How does a binder grip a surface where greasy side chains lie among charges of both signs? This site on an ABM domain-containing protein poses that problem across its helices and strands, and the binder is a nanobody. All structures and binding outcomes here are computed predictions, and none is measured.

Target: MPLTLTGRLICDDDTQAQIVRTHLPEHIRLTHLEPGCEHFEVTQSSDPLVWELHERFATRADFETHQARTKASHWGQVSAGIARDYEISQHS

Starting nanobody: EVQLVESGGGVVQPGGSLRLSCAASGFPFDFYAMSWVRQAPGKGPEWVSSIDAFGGRTLYADSVKGRFTISRDNSKNTLYLQMNSLRPEDTALYYCARDQWVGFTYGGGGLYSHSSQGTLVTVSS

Structure prediction before any mutation:
Amino acid sequence: MPLTLTGRLICDDDTQAQIVRTHLPEHIRLTHLEPGCEHFEVTQSSDPLVWELHERFATRADFETHQARTKASHWGQVSAGIARDYEISQHS
Amino acid sequence: EVQLVESGGGVVQPGGSLRLSCAASGFPFDFYAMSWVRQAPGKGPEWVSSIDAFGGRTLYADSVKGRFTISRDNSKNTLYLQMNSLRPEDTALYYCARDQWVGFTYGGGGLYSHSSQGTLVTVSS
């Protein structure tokens, strides 16, 4: 069952925003290589401290695999202090 | 609509136990990390415990470690807090919250998108 994540990555200050600018591109590149990643788009909004996320994965297992890789990655480690505001929906 | 409804509060003697429940609806509960937060009279909110959605990772405030246990039952969309060895300083309004983390949690406390109204726990003789 496909699932979609939409949401925001919300930085406190420019220090956190610089972490995102520096490390997010490699995370995006690696995510697109994952089996089951159908869509993965993370773009800076008009607010320079906020990024908008649109993600789709073919199955829950694909999303769990993505999440495990993310947690273990350099991106996951350096971005852990940055606030998230996420919404999950599942398609039929 | 996201709804969180807690229950299980009450009055208990020091050293006693209570189990809080939080019933969730209106969102895919099994994707979200969940937290318990408490607010004692005249004080600000204090993070108590968190549990992630995927890894079974649990986190506790130092003040409750070894006495409280967070758990969840995704088949019932329900979050629990088992509180043992209760002390008068545990007296507070306890509420559950949908945590900012989806999947794995990397830390406790923080931005909560939704919270319940709260259930009062009073520890006194």

Residues are numbered sequentially along each chain, without an antibody scheme. Every mutation is in the binder, and each round is compared with the working design, the best so far.

## Round 1

Problem: What does P28D, in the first binding loop, do to affinity?

Solution: It lowers predicted affinity. Proline rests against target I88, whereas aspartate only grazes I88 and Q90. Contacts shift elsewhere too, but a charge probably suits this nonpolar neighbour poorly. P28 stays.

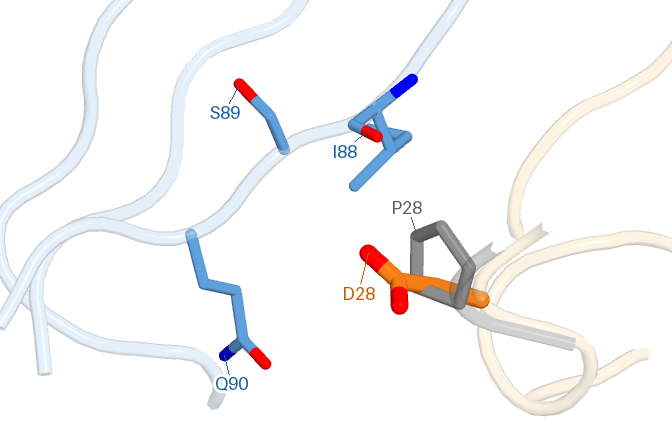
P28D beside target I88, S89 and Q90, with the old side chain gray, the new one orange and target residues blue. In every panel, a dashed line is a polar contact in that particular model; only those that persist from model to model count as bonds in the text.

## Round 2

Problem: Are P28G and Y112F together likely to strengthen binding?

Solution: No, they are predicted to weaken it greatly. Binder P28 touches target I88 and Y112 has no steady partner, but the variant cannot be placed reliably. Glycine may loosen the loop, though neither mutation is isolated. Both are dropped.

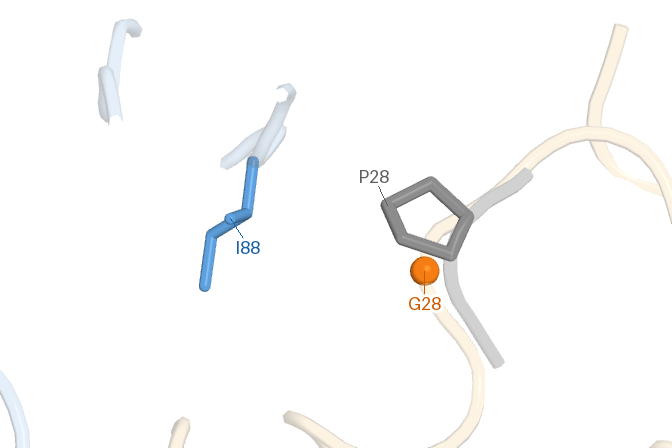
P28G beside target I88.

## Round 3

Problem: Do D30S and R57S make this binder stickier?

Solution: Yes, it is predicted to be stickier. Binder S30 keeps the backbone hydrogen bond to target R60 and replaces the salt bridge with a hydrogen bond. R57S removes a positive charge beside target K71, plausibly easing repulsion, and that lysine now pairs with binder D52.

Binder V102 also gains a backbone hydrogen bond to target Q67, while F104 trades target A68 for T70. This round cannot divide the credit, and both mutations enter the working design.

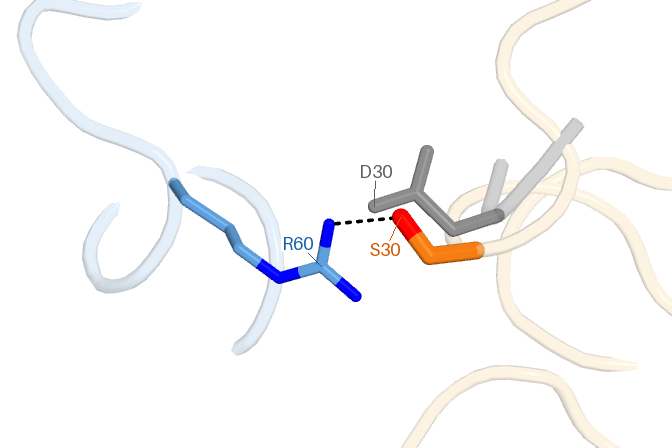
D30S beside target R60.

## Round 4

Problem: How would you characterise the effect of P28V with R98I?

Solution: Very unfavourable: predicted binding suffers. Binder P28 lies against target I88 and R98 pairs with target E87, while the variant has no dependable placement. Isoleucine cannot form that salt bridge, but losing proline may matter too. Neither mutation is kept.

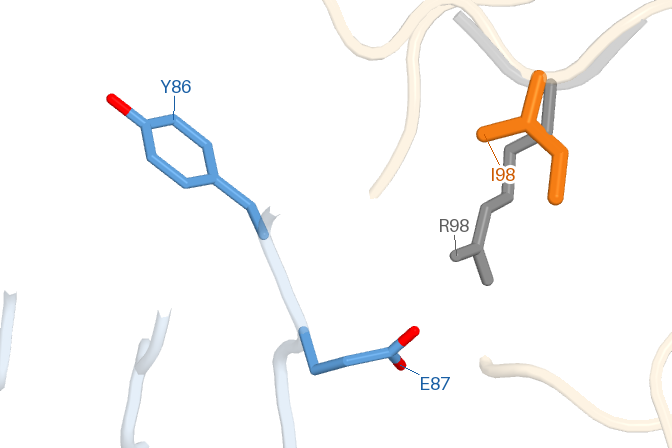
R98I laid onto the earlier design's pose, near target Y86 and E87.

## Round 5

Problem: Is there any binding penalty from F104E, in the third binding loop?

Solution: Yes, a large predicted penalty. The phenylalanine ring lies across target Q67, T70 and K71, and with glutamate no convincing complex emerges. Despite the lysine's charge, this patch seems to prefer a broad nonpolar cover. F104 stays.

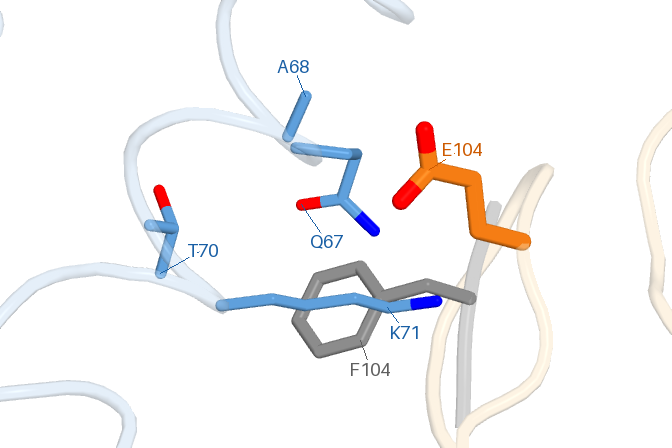
F104E among target Q67, A68, T70 and K71.

## Round 6

Problem: What's the verdict on S57R, in the second binding loop?

Solution: Unfavourable, with much weaker predicted binding. Serine only brushes target K71, whereas arginine presses against it and brings like charges together. Repulsion probably outweighs the added packing. This reversal supports the value of S57, which remains.

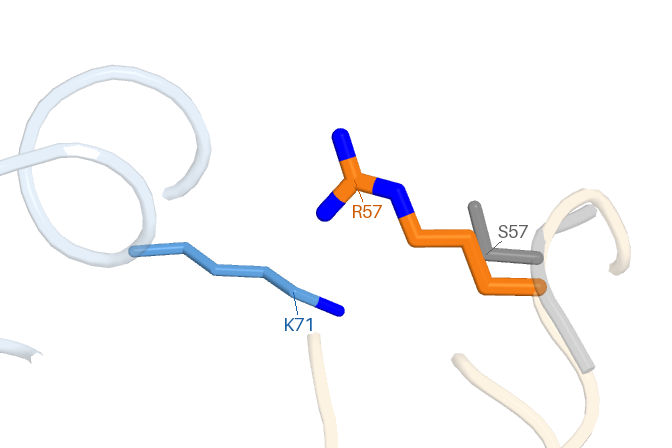
S57R beside target K71.

## Round 7

Problem: What do R98V and Y106F do to affinity?

Solution: They lower computed affinity sharply. Binder R98 pairs with target E87, while Y106 nestles against target K71, G76, Q77 and A80 and hydrogen bonds to the backbone there. The variant's position is uncertain. Losing the charge, the hydroxyl or both could explain the result, and both mutations are discarded.

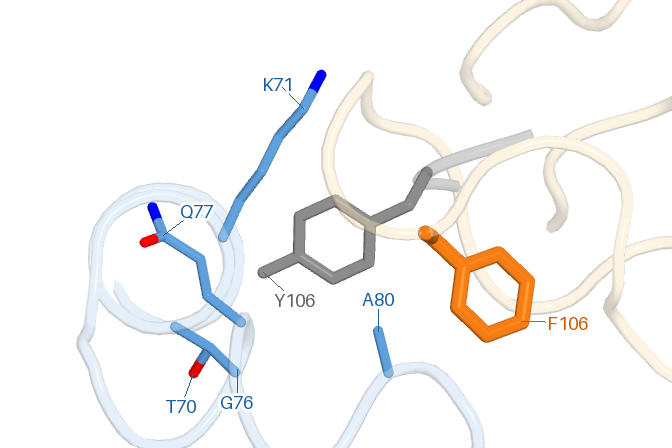
Y106F laid onto the earlier design's pose, near target K71, G76, Q77 and A80.

## Round 8

Problem: Are S30Y and V102Q likely to strengthen binding?

Solution: No, much weaker binding is expected. Binder S30 hydrogen bonds to target R60, and V102 sits in a hydrophobic patch of target L5, F63, Y86 and I88. No trustworthy contacts are available for the variant. A polar amide may fit that patch badly, but the tyrosine could contribute as well. Neither is adopted.

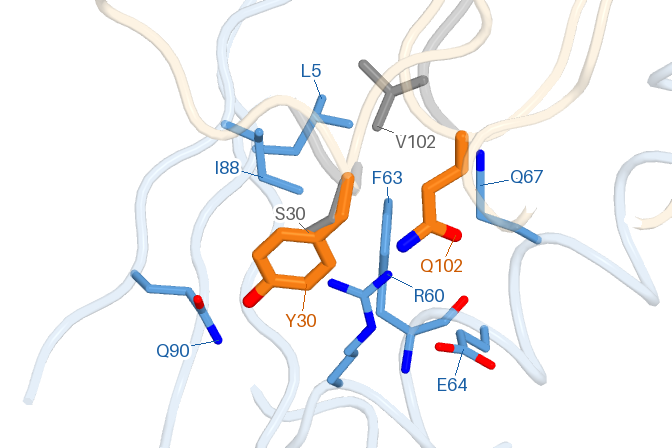
V102Q and S30Y laid onto the earlier design's pose, near target L5, R60, F63, E64 and I88.

## Round 9

Problem: Does V102S make this binder stickier?

Solution: No, it is modelled as far less sticky. Valine contacts target L5, F63, Y86 and I88, while the serine variant finds no clear docking position. Serine is smaller and polar, so it probably covers this greasy patch poorly. V102 stays.

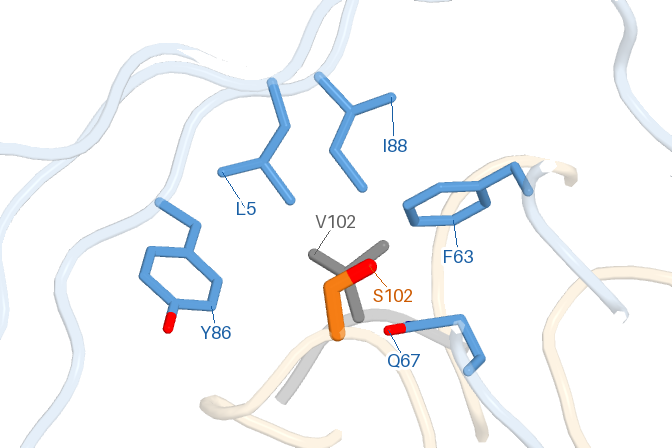
V102S among target L5, F63, Q67, Y86 and I88.

## Round 10

Problem: How would you characterise the effect of S30Y alone?

Solution: Unfavourable: predicted binding suffers. Tyrosine leans on target R60 and hydrogen bonds to target E64, but gives up serine's hydrogen bonding to R60. Binder F54 also loses touch with R60, and binder R98 loses its salt bridge to target E87. The bulky ring may disturb the wider fit, and S30 is retained.

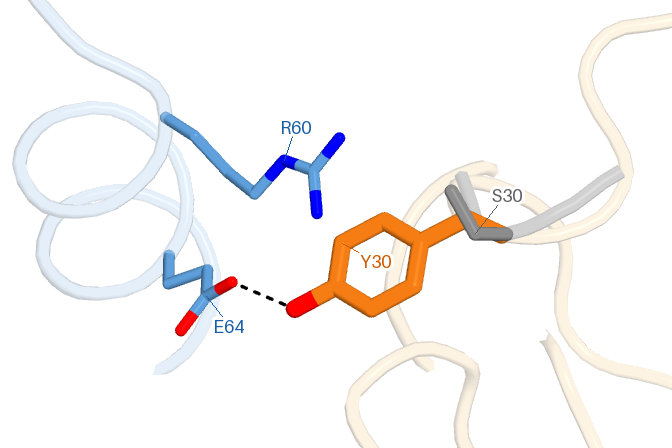
S30Y beside target R60 and E64.

## Round 11

Problem: Is there any binding penalty from L111Y, in the third binding loop?

Solution: None; it's a predicted bonus. Leucine touches only target A83, whereas tyrosine extends along the strand over A83, R84 and D85. A broad ring with a polar tip plausibly suits this partly charged surface. L111Y joins the working design.

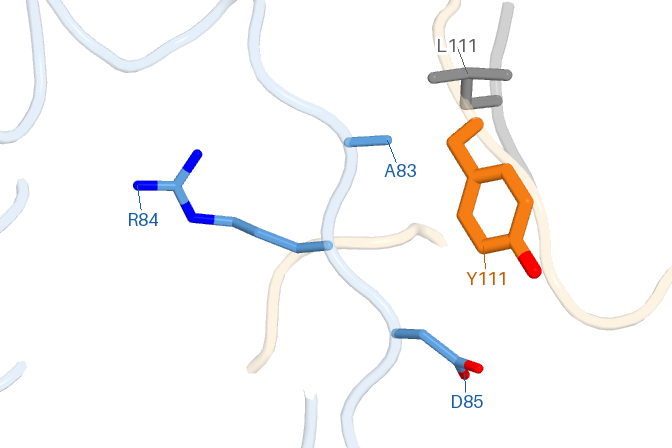
L111Y beside target A83, R84 and D85.

## Round 12

Problem: What's the verdict on F54Y, in the second binding loop?

Solution: Unfavourable, with far weaker modelled binding. Phenylalanine spans target R60, F63, E64 and Q67 along a helix. Tyrosine gains a hydrogen bond to E64 but touches only that residue. Binder F31 also loses target F63, and binder D52 loses its salt bridge to target K71. Accommodating the hydroxyl seems to cost more than its bond repays, so F54 stays.

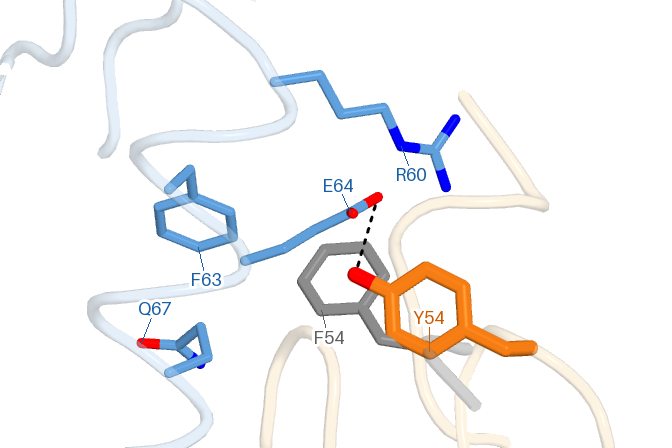
F54Y among target R60, F63, E64 and Q67.

## Round 13

Problem: What do F31W and S113T do to affinity?

Solution: They lower predicted affinity greatly. Binder F31 fits among target L3, R60, F63, I88 and Q90, while S113 only skims target D85. The variant's binding mode is unresolved. Tryptophan may be too large here, although its effect is not separated from threonine's. Both are dropped.

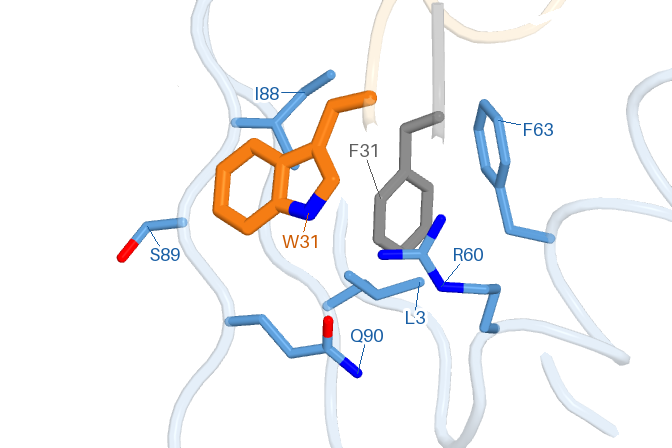
F31W among target L3, R60, F63, I88 and Q90.

## Round 14

Problem: Is S30D likely to strengthen binding?

Solution: No, it is predicted to weaken it greatly. Aspartate restores the salt bridge to target R60 in place of serine's side-chain hydrogen bond. However, binder D52 loses its pairing with target K71, V102 its backbone bond to target Q67, and F104 its contact with target T70.

New contacts from binder F104 to target A68 and from binder T105 to target K71 apparently do not compensate. A locally attractive charge pair may pull the rest of the interface out of line. S30 stays.

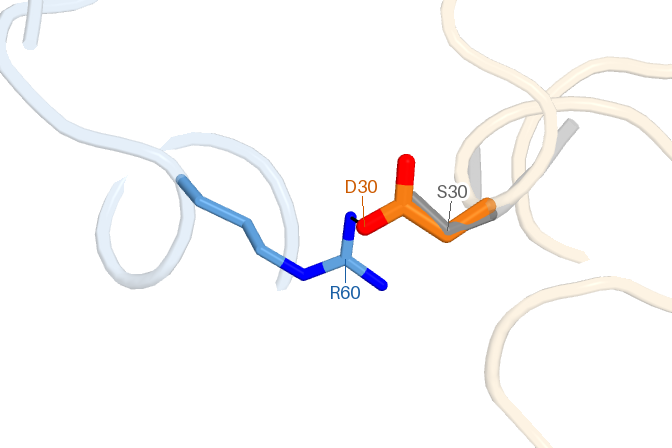
S30D beside target R60.

## Round 15

Problem: Does Y111Q make this binder stickier?

Solution: No, it is predicted to be less sticky. Tyrosine covers target A83, R84 and D85, while glutamine scarcely reaches A83. Since both leucine and glutamine fare worse than tyrosine, the ring's coverage probably matters more than greasiness or polarity alone. Y111 is kept.

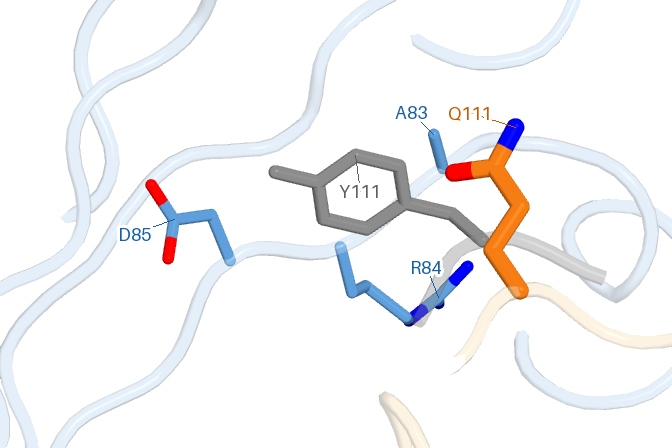
Y111Q beside target A83, R84 and D85.

## Round 16

Problem: How would you characterise the effect of F31H with Y32F?

Solution: Very unfavourable: computed binding suffers. Binder F31 occupies the patch around target L3, F63 and I88, and Y32 both touches I88 and hydrogen bonds to its backbone. The variant cannot be positioned with confidence. Histidine adds polarity and phenylalanine lacks the hydroxyl, so either could be responsible. Neither is carried forward.

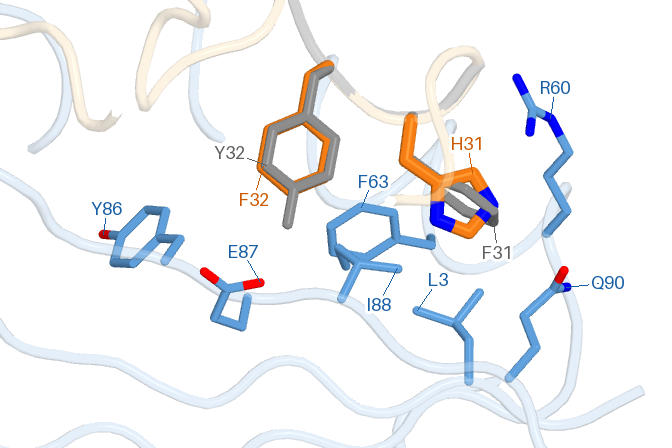
F31H and Y32F laid onto the earlier design's pose, near target L3, R60, F63, I88 and Q90.

## What the predictions favour

The best design carries D30S, R57S and L111Y. It is predicted to bind far better than the starting nanobody, with a confidently modelled interface.

Final nanobody: EVQLVESGGGVVQPGGSLRLSCAASGFPFSFYAMSWVRQAPGKGPEWVSSIDAFGGSTLYADSVKGRFTISRDNSKNTLYLQMNSLRPEDTALYYCARDQWVGFTYGGGGYYSHSSQGTLVTVSS

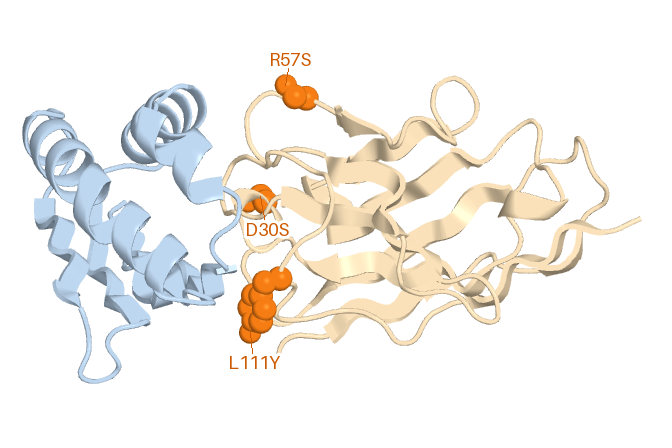
The final complex, with the target pale blue, the binder pale orange and the side chains changed by D30S, R57S and L111Y as orange spheres.

The predictions favour a nonpolar centre on the binder: valine at 102 and phenylalanines at 31 and 54 around target F63, with another phenylalanine at 104 against target Q67, T70 and K71. Tyrosine at 111 extends coverage along the target strand, and proline is the preferred residue among those tried at 28.

Near target R60 and K71, small, neutral serines are favoured at binder positions 30 and 57. Binder D52 and R98 supply salt bridges, Y32, Q100 and Y106 hydrogen bond to the target backbone, and W101 rests on target A80 and R84, although none of these binder residues is tested alone.

The predictions argue against more polar replacements at binder positions 54, 102 and 104, a positive charge at 57, and aspartate or a bulky ring at 30. They favour preserving the overall fit over adding a hydrogen bond or salt bridge that disturbs it.